# A nanobody against a Campylobacter CobQ/CobB/MinD/ParA domain protein

Our target is a CobQ/CobB/MinD/ParA nucleotide binding domain-containing protein from Campylobacter: MIITFSHPKGGVGKSLLAFNYSVYCEKRENPIIIDLDGQHSISNFNKLRVAKSSLKPLNIKTFSSIDELANFLNNVSENQKIIIDTGGFDSSFNRVALTFADKIITPVSDNPVELMRLYDFSQILKEISAAAGRELKALIVLNRIHVSLKNNIVKEQFANVDNFIFLKSIVRDRAKIKYSVTDGLSVFDEKKSLKDSKANSELKELFKEINKI

Our starting binder is a 124-residue nanobody: QVQLQESGGGLVQAGGSLRLSCTVSGRTRSQLTIGWFRQAAGKGREFVAAMRLGDGITYHTDSVKGRFTISKDSAKNTMYLQMNSLKPEDTAVYYCAHFVNLGGDLSDYIILNWGQGTQVTVSS

The two are predicted to dock like this:
Amino acid sequence: MIITFSHPKGGVGKSLLAFNYSVYCEKRENPIIIDLDGQHSISNFNKLRVAKSSLKPLNIKTFSSIDELANFLNNVSENQKIIIDTGGFDSSFNRVALTFADKIITPVSDNPVELMRLYDFSQILKEISAAAGRELKALIVLNRIHVSLKNNIVKEQFANVDNFIFLKSIVRDRAKIKYSVTDGLSVFDEKKSLKDSKANSELKELFKEINKI
Amino acid sequence: QVQLQESGGGLVQAGGSLRLSCTVSGRTRSQLTIGWFRQAAGKGREFVAAMRLGDGITYHTDSVKGRFTISKDSAKNTMYLQMNSLKPEDTAVYYCAHFVNLGGDLSDYIILNWGQGTQVTVSS
């Protein structure tokens, strides 16, 4: 199962979700994480995890060429969970990651600049779909949404985009999601007295929805 | 591991026909493509014909269009290249390849596996 986290603008929000998803999957699925991000966000979070905790590190792989990435993805066992955190908007690495993906997870906020670029992402998915001979759809996750805001405006704006599927789960703008990674922790790793129960519940709901589809 | 084994090459007179076979073993993916490349002496490998595994859409380079046909026998896990009206310029080593098609018109691709190659020689 290959799960690719991708969005039209690079950023920490996508990598924060991919990191938390990787920790969520770790015990049951023993995932391999592929860090294609230009800032190496998940790799850096994992370095902090090693330096600041006794928790099991994530199994991270990086690739120096698109040929090596494509060969690795072609040869993985069907039962191996792969989680890919993509880099910049449109690159050969990202297109390989999208081509091989069983599921494409696209976190988006209500930021107008991020939303404008989402139309370009739909076109890239159409191009990859035409080249691969299969339909690629992005599973859109409303992410870093202000706790007091209505969120259906984004869904309505993209209602006529046929290769987007909006997930039911919504992730609010939560301090613990942003700051747990400074200690190499997911929100699931925080001690009971420090846990954000709303962040924990929101991410569990999202990750259960991703696994069911 | 995907493995590719070509057969069916040989010597043929101009205007003749050959059928190349590529037997595929291992796991394939519907988003990937299998096709034929050829390499004439002293030249690079060039695209000949391909089929997308998911929908069976085929591609042919202009110089073989109408003369070469790519087909599949799914029961035998075998891809065929039927080559008709052969010309001396078709003389090459023919390679079966398994690849990622990134560009739609095969303008951009990544080779995952090559076969060992089979020689086709077309005499005048």

The site centres on the target's helical residues Ile66, Ala70, Val96, Thr99 and Phe100, a largely nonpolar surface. Alongside run Ala130 to Ala132, then Gly133 and Arg134 in a loop, while Asp67, Asn71, Asn74 and Asp102 offer polar partners. Numbering is sequential along each chain and follows no antibody scheme.

Every structure and binding outcome here is computed rather than measured. Each round tests swaps in the binder against the incumbent, the best design so far.

Round 1. We begin with Arg52Lys+Asp55Glu+Leu112Phe. In CDR2, Arg52 hydrogen-bonds to the target's Ala130 backbone and Asp55 touches Gly133; in CDR3, Leu112 meets target Ala70, Asn71 and Asn74. Under these swaps, predicted affinity moves downward. Lys52 loses the bond and sits near target Arg134, so charge repulsion may contribute.

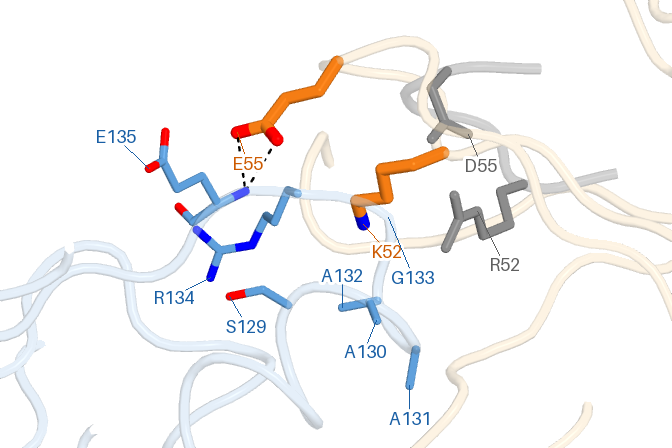
Arg52Lys+Asp55Glu beside target Ala130 to Glu135, with old side chains gray, new ones orange and target residues blue. Throughout, dashed lines are the polar contacts of just the one model drawn; the text follows the consensus of the predictions, so the two can differ.

Round 2. Arg29Glu+Asp55Tyr replaces a CDR1 arginine that touches target Phe100 and bonds to the Leu73 backbone, along with the aspartate against target Gly133. The pair is worth a look, because it severely impairs predicted binding. No reliable pose emerges, so contacts cannot tell us why.

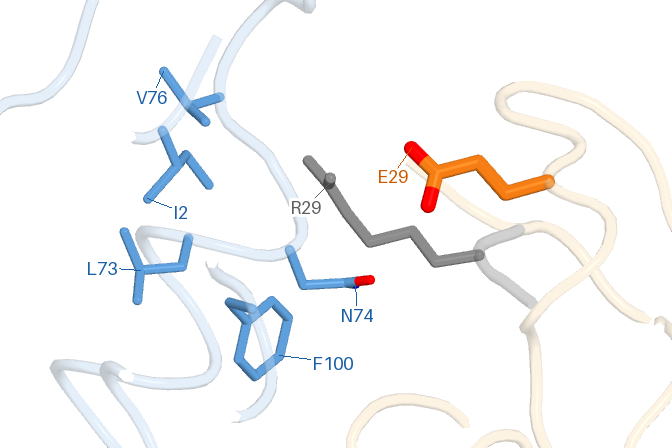
Arg29Glu near target Leu73 and Phe100.

Round 3. Ser30Tyr+Leu32Phe changes CDR1, where Ser30 grazes target Ala132 and Leu32 rests on target Phe100. The predicted effect is stronger binding, and both swaps stay. Tyr30 lies against target Phe100 and Arg134, hydrogen-bonding to Asp102 and the Phe100 backbone. Phe32 covers target Thr99, Phe100 and Ala132, and Arg29 gains a salt bridge to target Asp102. The rings plausibly fill space that smaller residues leave open.

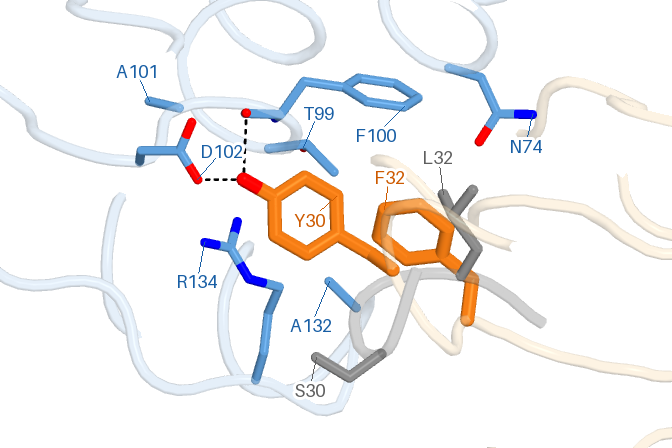
Ser30Tyr+Leu32Phe near target Phe100, Asp102 and Arg134.

Round 4. Phe32Gly+Leu112Pro replaces that ring on target Thr99, Phe100 and Ala132, and the leucine on target Ala70 and Asn74. Modelled affinity drops sharply. Gly32 makes only a backbone bond to target Ala132, and Pro112 reaches only target Asn74. Lost packing and altered backbone flexibility could both matter.

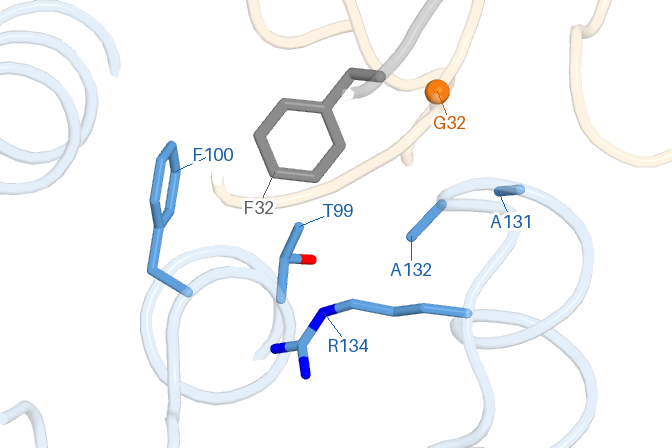
Phe32Gly near target Thr99, Phe100 and Ala132.

Round 5. Gly103Ser+Gly104Leu gives side chains to two CDR3 residues that skim target Ala131. This improves predicted binding, and both carry forward. Ser103 remains marginal, but Leu104 settles on target Ala130 and Ala131, probably burying their methyl groups. New hydrogen bonds also appear elsewhere, including one from Thr28 to target Asn74.

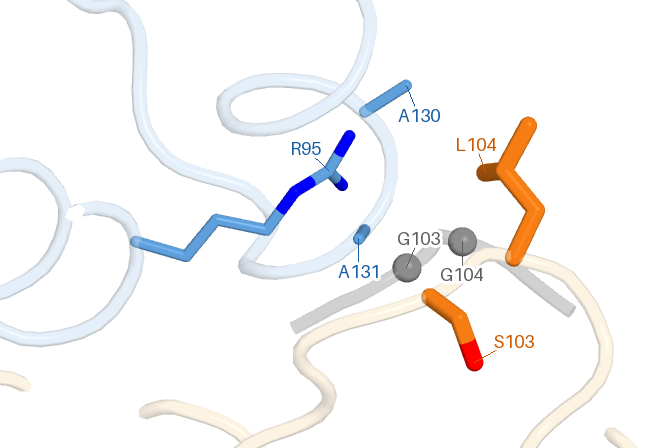
Gly103Ser+Gly104Leu near target Arg95, Ala130 and Ala131.

Round 6. Next comes Leu102Ala+Ile111Asp. Leu102 touches target Val96 and bonds through its backbone to target Arg95, while Ile111 brushes target Asn71. The expected effect is much weaker binding. Ala102 keeps the bond but loses target Val96, and Asp111 gains no partner. Lost nonpolar contact or the unpaired charge may be responsible.

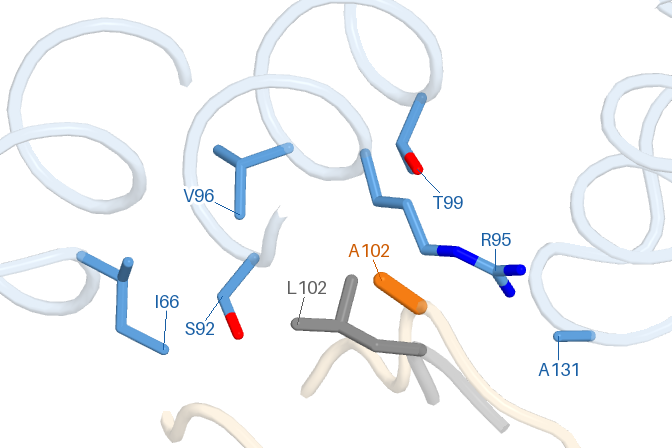
Leu102Ala near target Arg95 and Val96.

Round 7. In Asp108Leu+Ile110Val, the outgoing aspartate hardly reaches target Ser92, and the isoleucine sits on target Ile66, Asp67 and Ala70. Predicted affinity moves upward, giving a new incumbent. Leu108 now rests on target Ser92, Val110 keeps all three neighbours, and the Ile111 backbone bonds to target Asn71. CDR3 seems to seat more closely.

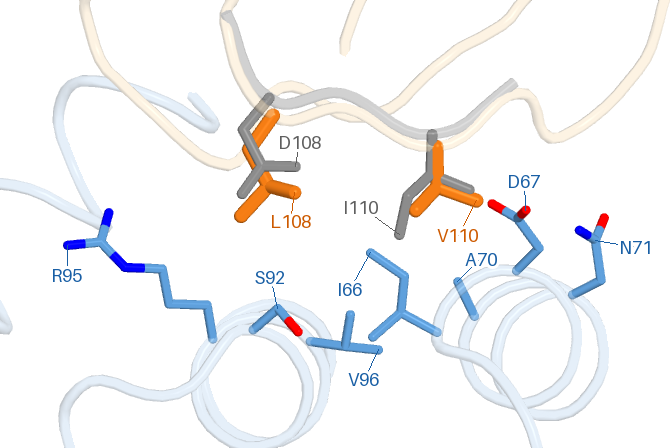
Asp108Leu+Ile110Val near target Ile66, Asp67, Ala70 and Ser92.

Round 8. Gly54Ser+Val100Ala changes a glycine with no stable contact and a valine against target Phe100. The pair leaves predicted binding about level and is not kept. Ser54 bonds to the target's Gly133 backbone while Ala100 loses contact, so gain and loss may cancel.

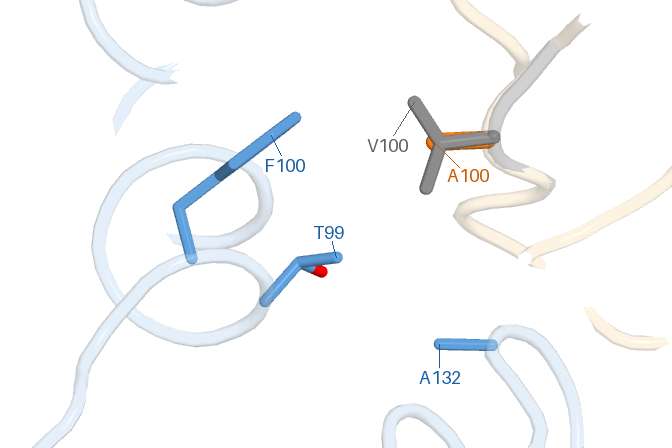
Val100Ala near target Thr99 and Phe100.

Round 9. Leu104Ile+Leu112Tyr alters one leucine on target Glu127, Ala130 and Ala131, and another on target Ala70 and Asn74. Binding is expected to get much weaker. Ile104 keeps its neighbours and Tyr112 adds target Asn71 and Phe100, but Thr28 and Tyr30 lose hydrogen bonds. The added bulk may displace CDR1.

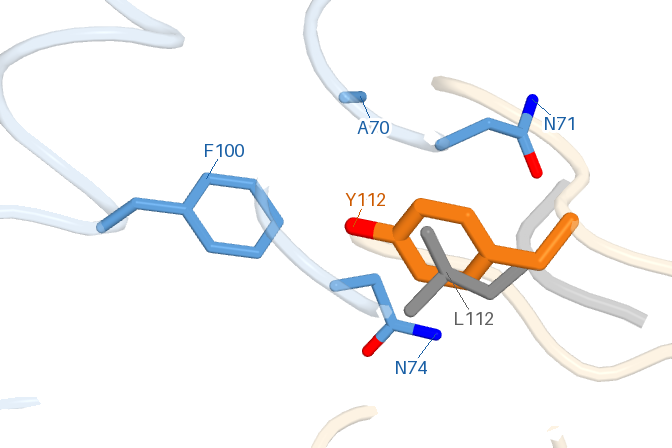
Leu112Tyr near target Ala70, Asn74 and Phe100.

Round 10. Now take Tyr30Thr+Tyr59Arg+Ser103Pro. Tyr30 touches target Phe100 and bonds to Asp102 and Arg134; the other two only graze the target. Computed affinity falls steeply, with no dependable pose. Losing the tyrosine is a plausible cause, though the new charge or proline could also hurt.

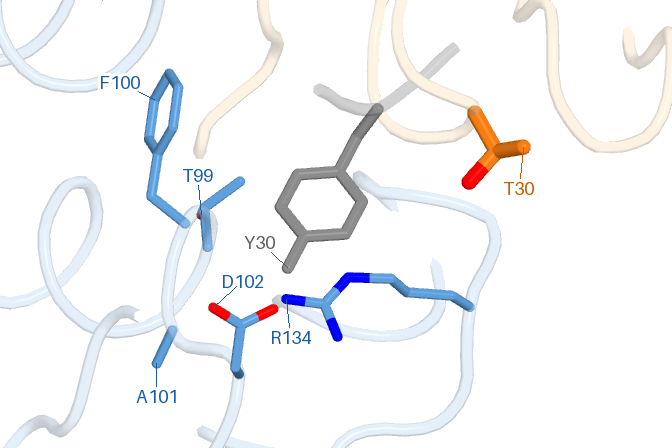
Tyr30Thr near target Phe100, Asp102 and Arg134.

Round 11. Tyr59His+Val110Leu replaces a tyrosine skimming target Ala131 and the valine on target Ile66, Asp67 and Ala70. This impairs predicted binding. His59 makes no lasting contact, Leu110 loses target Ala70, and Ile111 loses its bond to target Asn71. Leucine's shape may fit this spot less well.

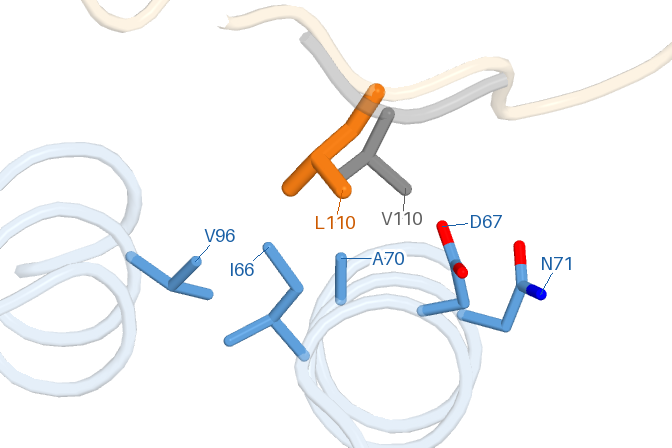
Val110Leu near target Ile66, Asp67 and Ala70.

Round 12. Consider Arg29Lys+Leu104Met. Arg29 engages target Ile2, Asp102 and the Val76 backbone, while Leu104 covers target Glu127, Ala130 and Ala131. Binding is predicted to get neither stronger nor weaker, so the incumbent stays. Lys29 preserves the salt bridge and Met104 covers both alanines, suggesting that similar chemistry suffices.

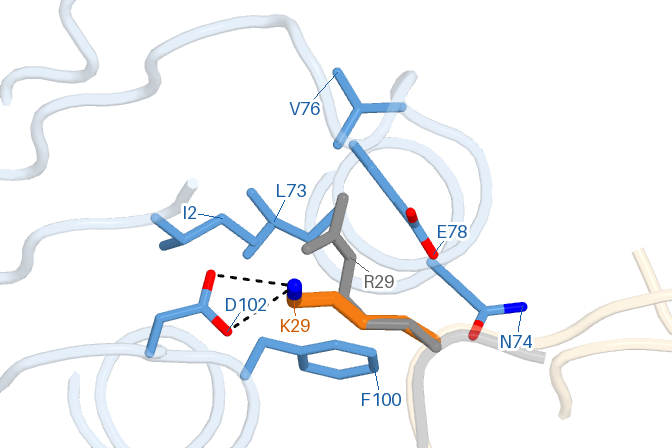
Arg29Lys near target Ile2, Val76 and Asp102.

Round 13. Leu102Tyr+Leu112Phe changes the leucines on target Arg95, Val96 and Thr99, and on target Ala70 and Asn74. Predicted affinity moves far downward. Tyr102 makes new hydrogen bonds but leaves target Val96, Phe112 trades target Asn74 for Phe100, and Arg29 loses its salt bridge. The rings may push the binder out of position.

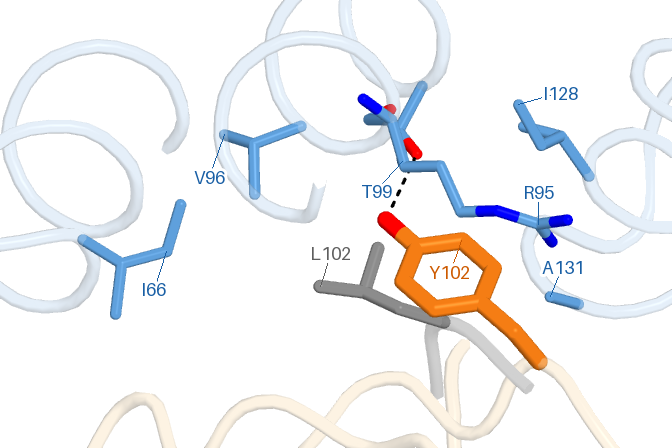
Leu102Tyr near target Arg95, Val96, Thr99 and Ile128.

Round 14. We turn to Thr28Ala+Gly54Ser+Asn101Ala. Thr28 bonds to target Asn74, Gly54 has no regular partner, and Asn101 bonds to the target backbone at Ala131 and Ala132. The trio is worth a look, because it improves predicted binding, and all three stay. Ala28 loses contact, Ser54 touches target Gly133, and Ala101 rests on target Ala131 without those bonds. The contacts do not readily explain the gain.

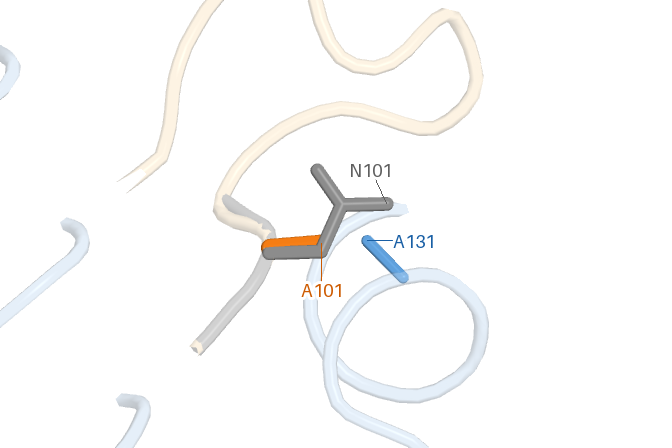
Asn101Ala beside target Ala131.

Round 15. In Arg27Lys+Ser54Lys+Val110Asn, the arginine has no stable contact, the serine touches target Gly133, and the valine meets target Ile66, Asp67 and Ala70. The predicted effect is far weaker binding. Lys27 stays free, Lys54 scarcely makes contact, and Asn110 bonds to target Asp67, while Ile111 loses its backbone bond. Burying an amide against nonpolar residues may be costly.

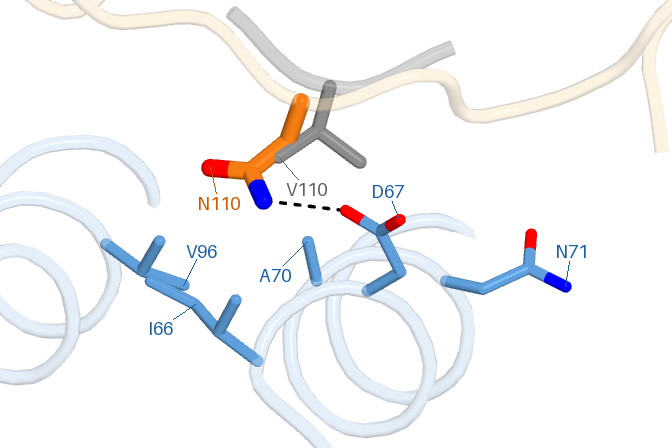
Val110Asn near target Ile66, Asp67 and Ala70.

Round 16. Arg27Lys+Leu104Val changes the same free arginine and the leucine on target Glu127, Ala130 and Ala131. Modelled affinity hardly moves, and the incumbent stays. Val104 keeps only the alanines, which suggests that reaching target Glu127 is optional.

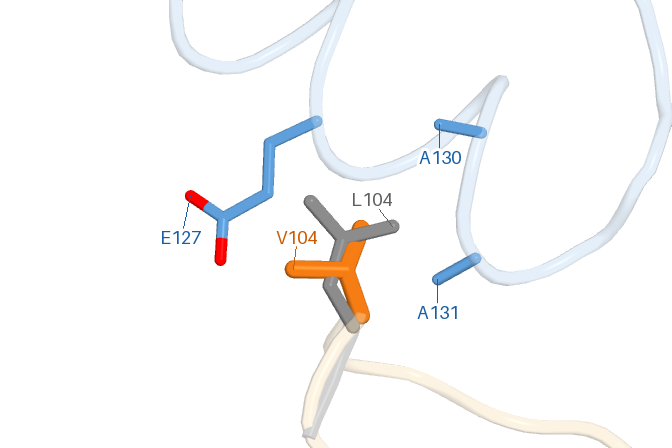
Leu104Val near target Glu127, Ala130 and Ala131.

Round 17. Tyr30Phe+Leu102Lys+Leu108Tyr replaces the tyrosine bonded to target Asp102 and Arg134, and the leucines on target Arg95, Val96, Thr99 and Ser92. This greatly impairs predicted binding. Phe30 still packs but lacks the bonding hydroxyl, Lys102 only brushes the surface, and Tyr108 loses contact. Any of these could contribute.

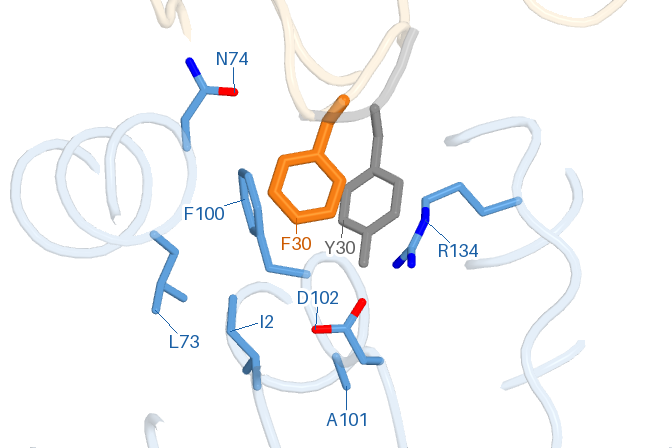
Tyr30Phe near target Phe100, Asp102 and Arg134.

The best design comes from round 14 and is predicted to bind far better than the start. It carries Thr28Ala+Ser30Tyr+Leu32Phe+Gly54Ser+Asn101Ala+Gly103Ser+Gly104Leu+Asp108Leu+Ile110Val.

Here is its sequence: QVQLQESGGGLVQAGGSLRLSCTVSGRARYQFTIGWFRQAAGKGREFVAAMRLSDGITYHTDSVKGRFTISKDSAKNTMYLQMNSLKPEDTAVYYCAHFVALSLDLSLYVILNWGQGTQVTVSS

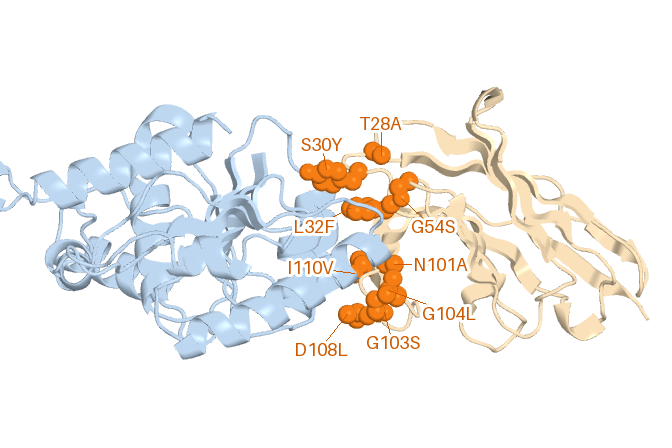
The final complex, with the target pale blue, the binder pale orange and side chains that differ from the start as orange spheres.

So what does this target want? The swaps come in groups, so lessons about single positions are inferences. In CDR1, the predictions favor a positive charge at 29 facing target Asp102, tyrosine at 30 for both packing and hydrogen bonds, and phenylalanine at 32 against target Phe100. In CDR2, they favor keeping Arg52 on the target backbone.

In CDR3, they favor aliphatic side chains of fitting size: leucine at 102, 108 and 112, and valine at 110. Position 104 is more forgiving, with leucine, methionine or valine covering the target's alanines. The predictions argue against rings at 102 or 112, a charge at 102, leucine or asparagine at 110, and stripping the CDR1 aromatics. Above all, they favor additions that leave the CDR1 bonds and CDR3 packing in place.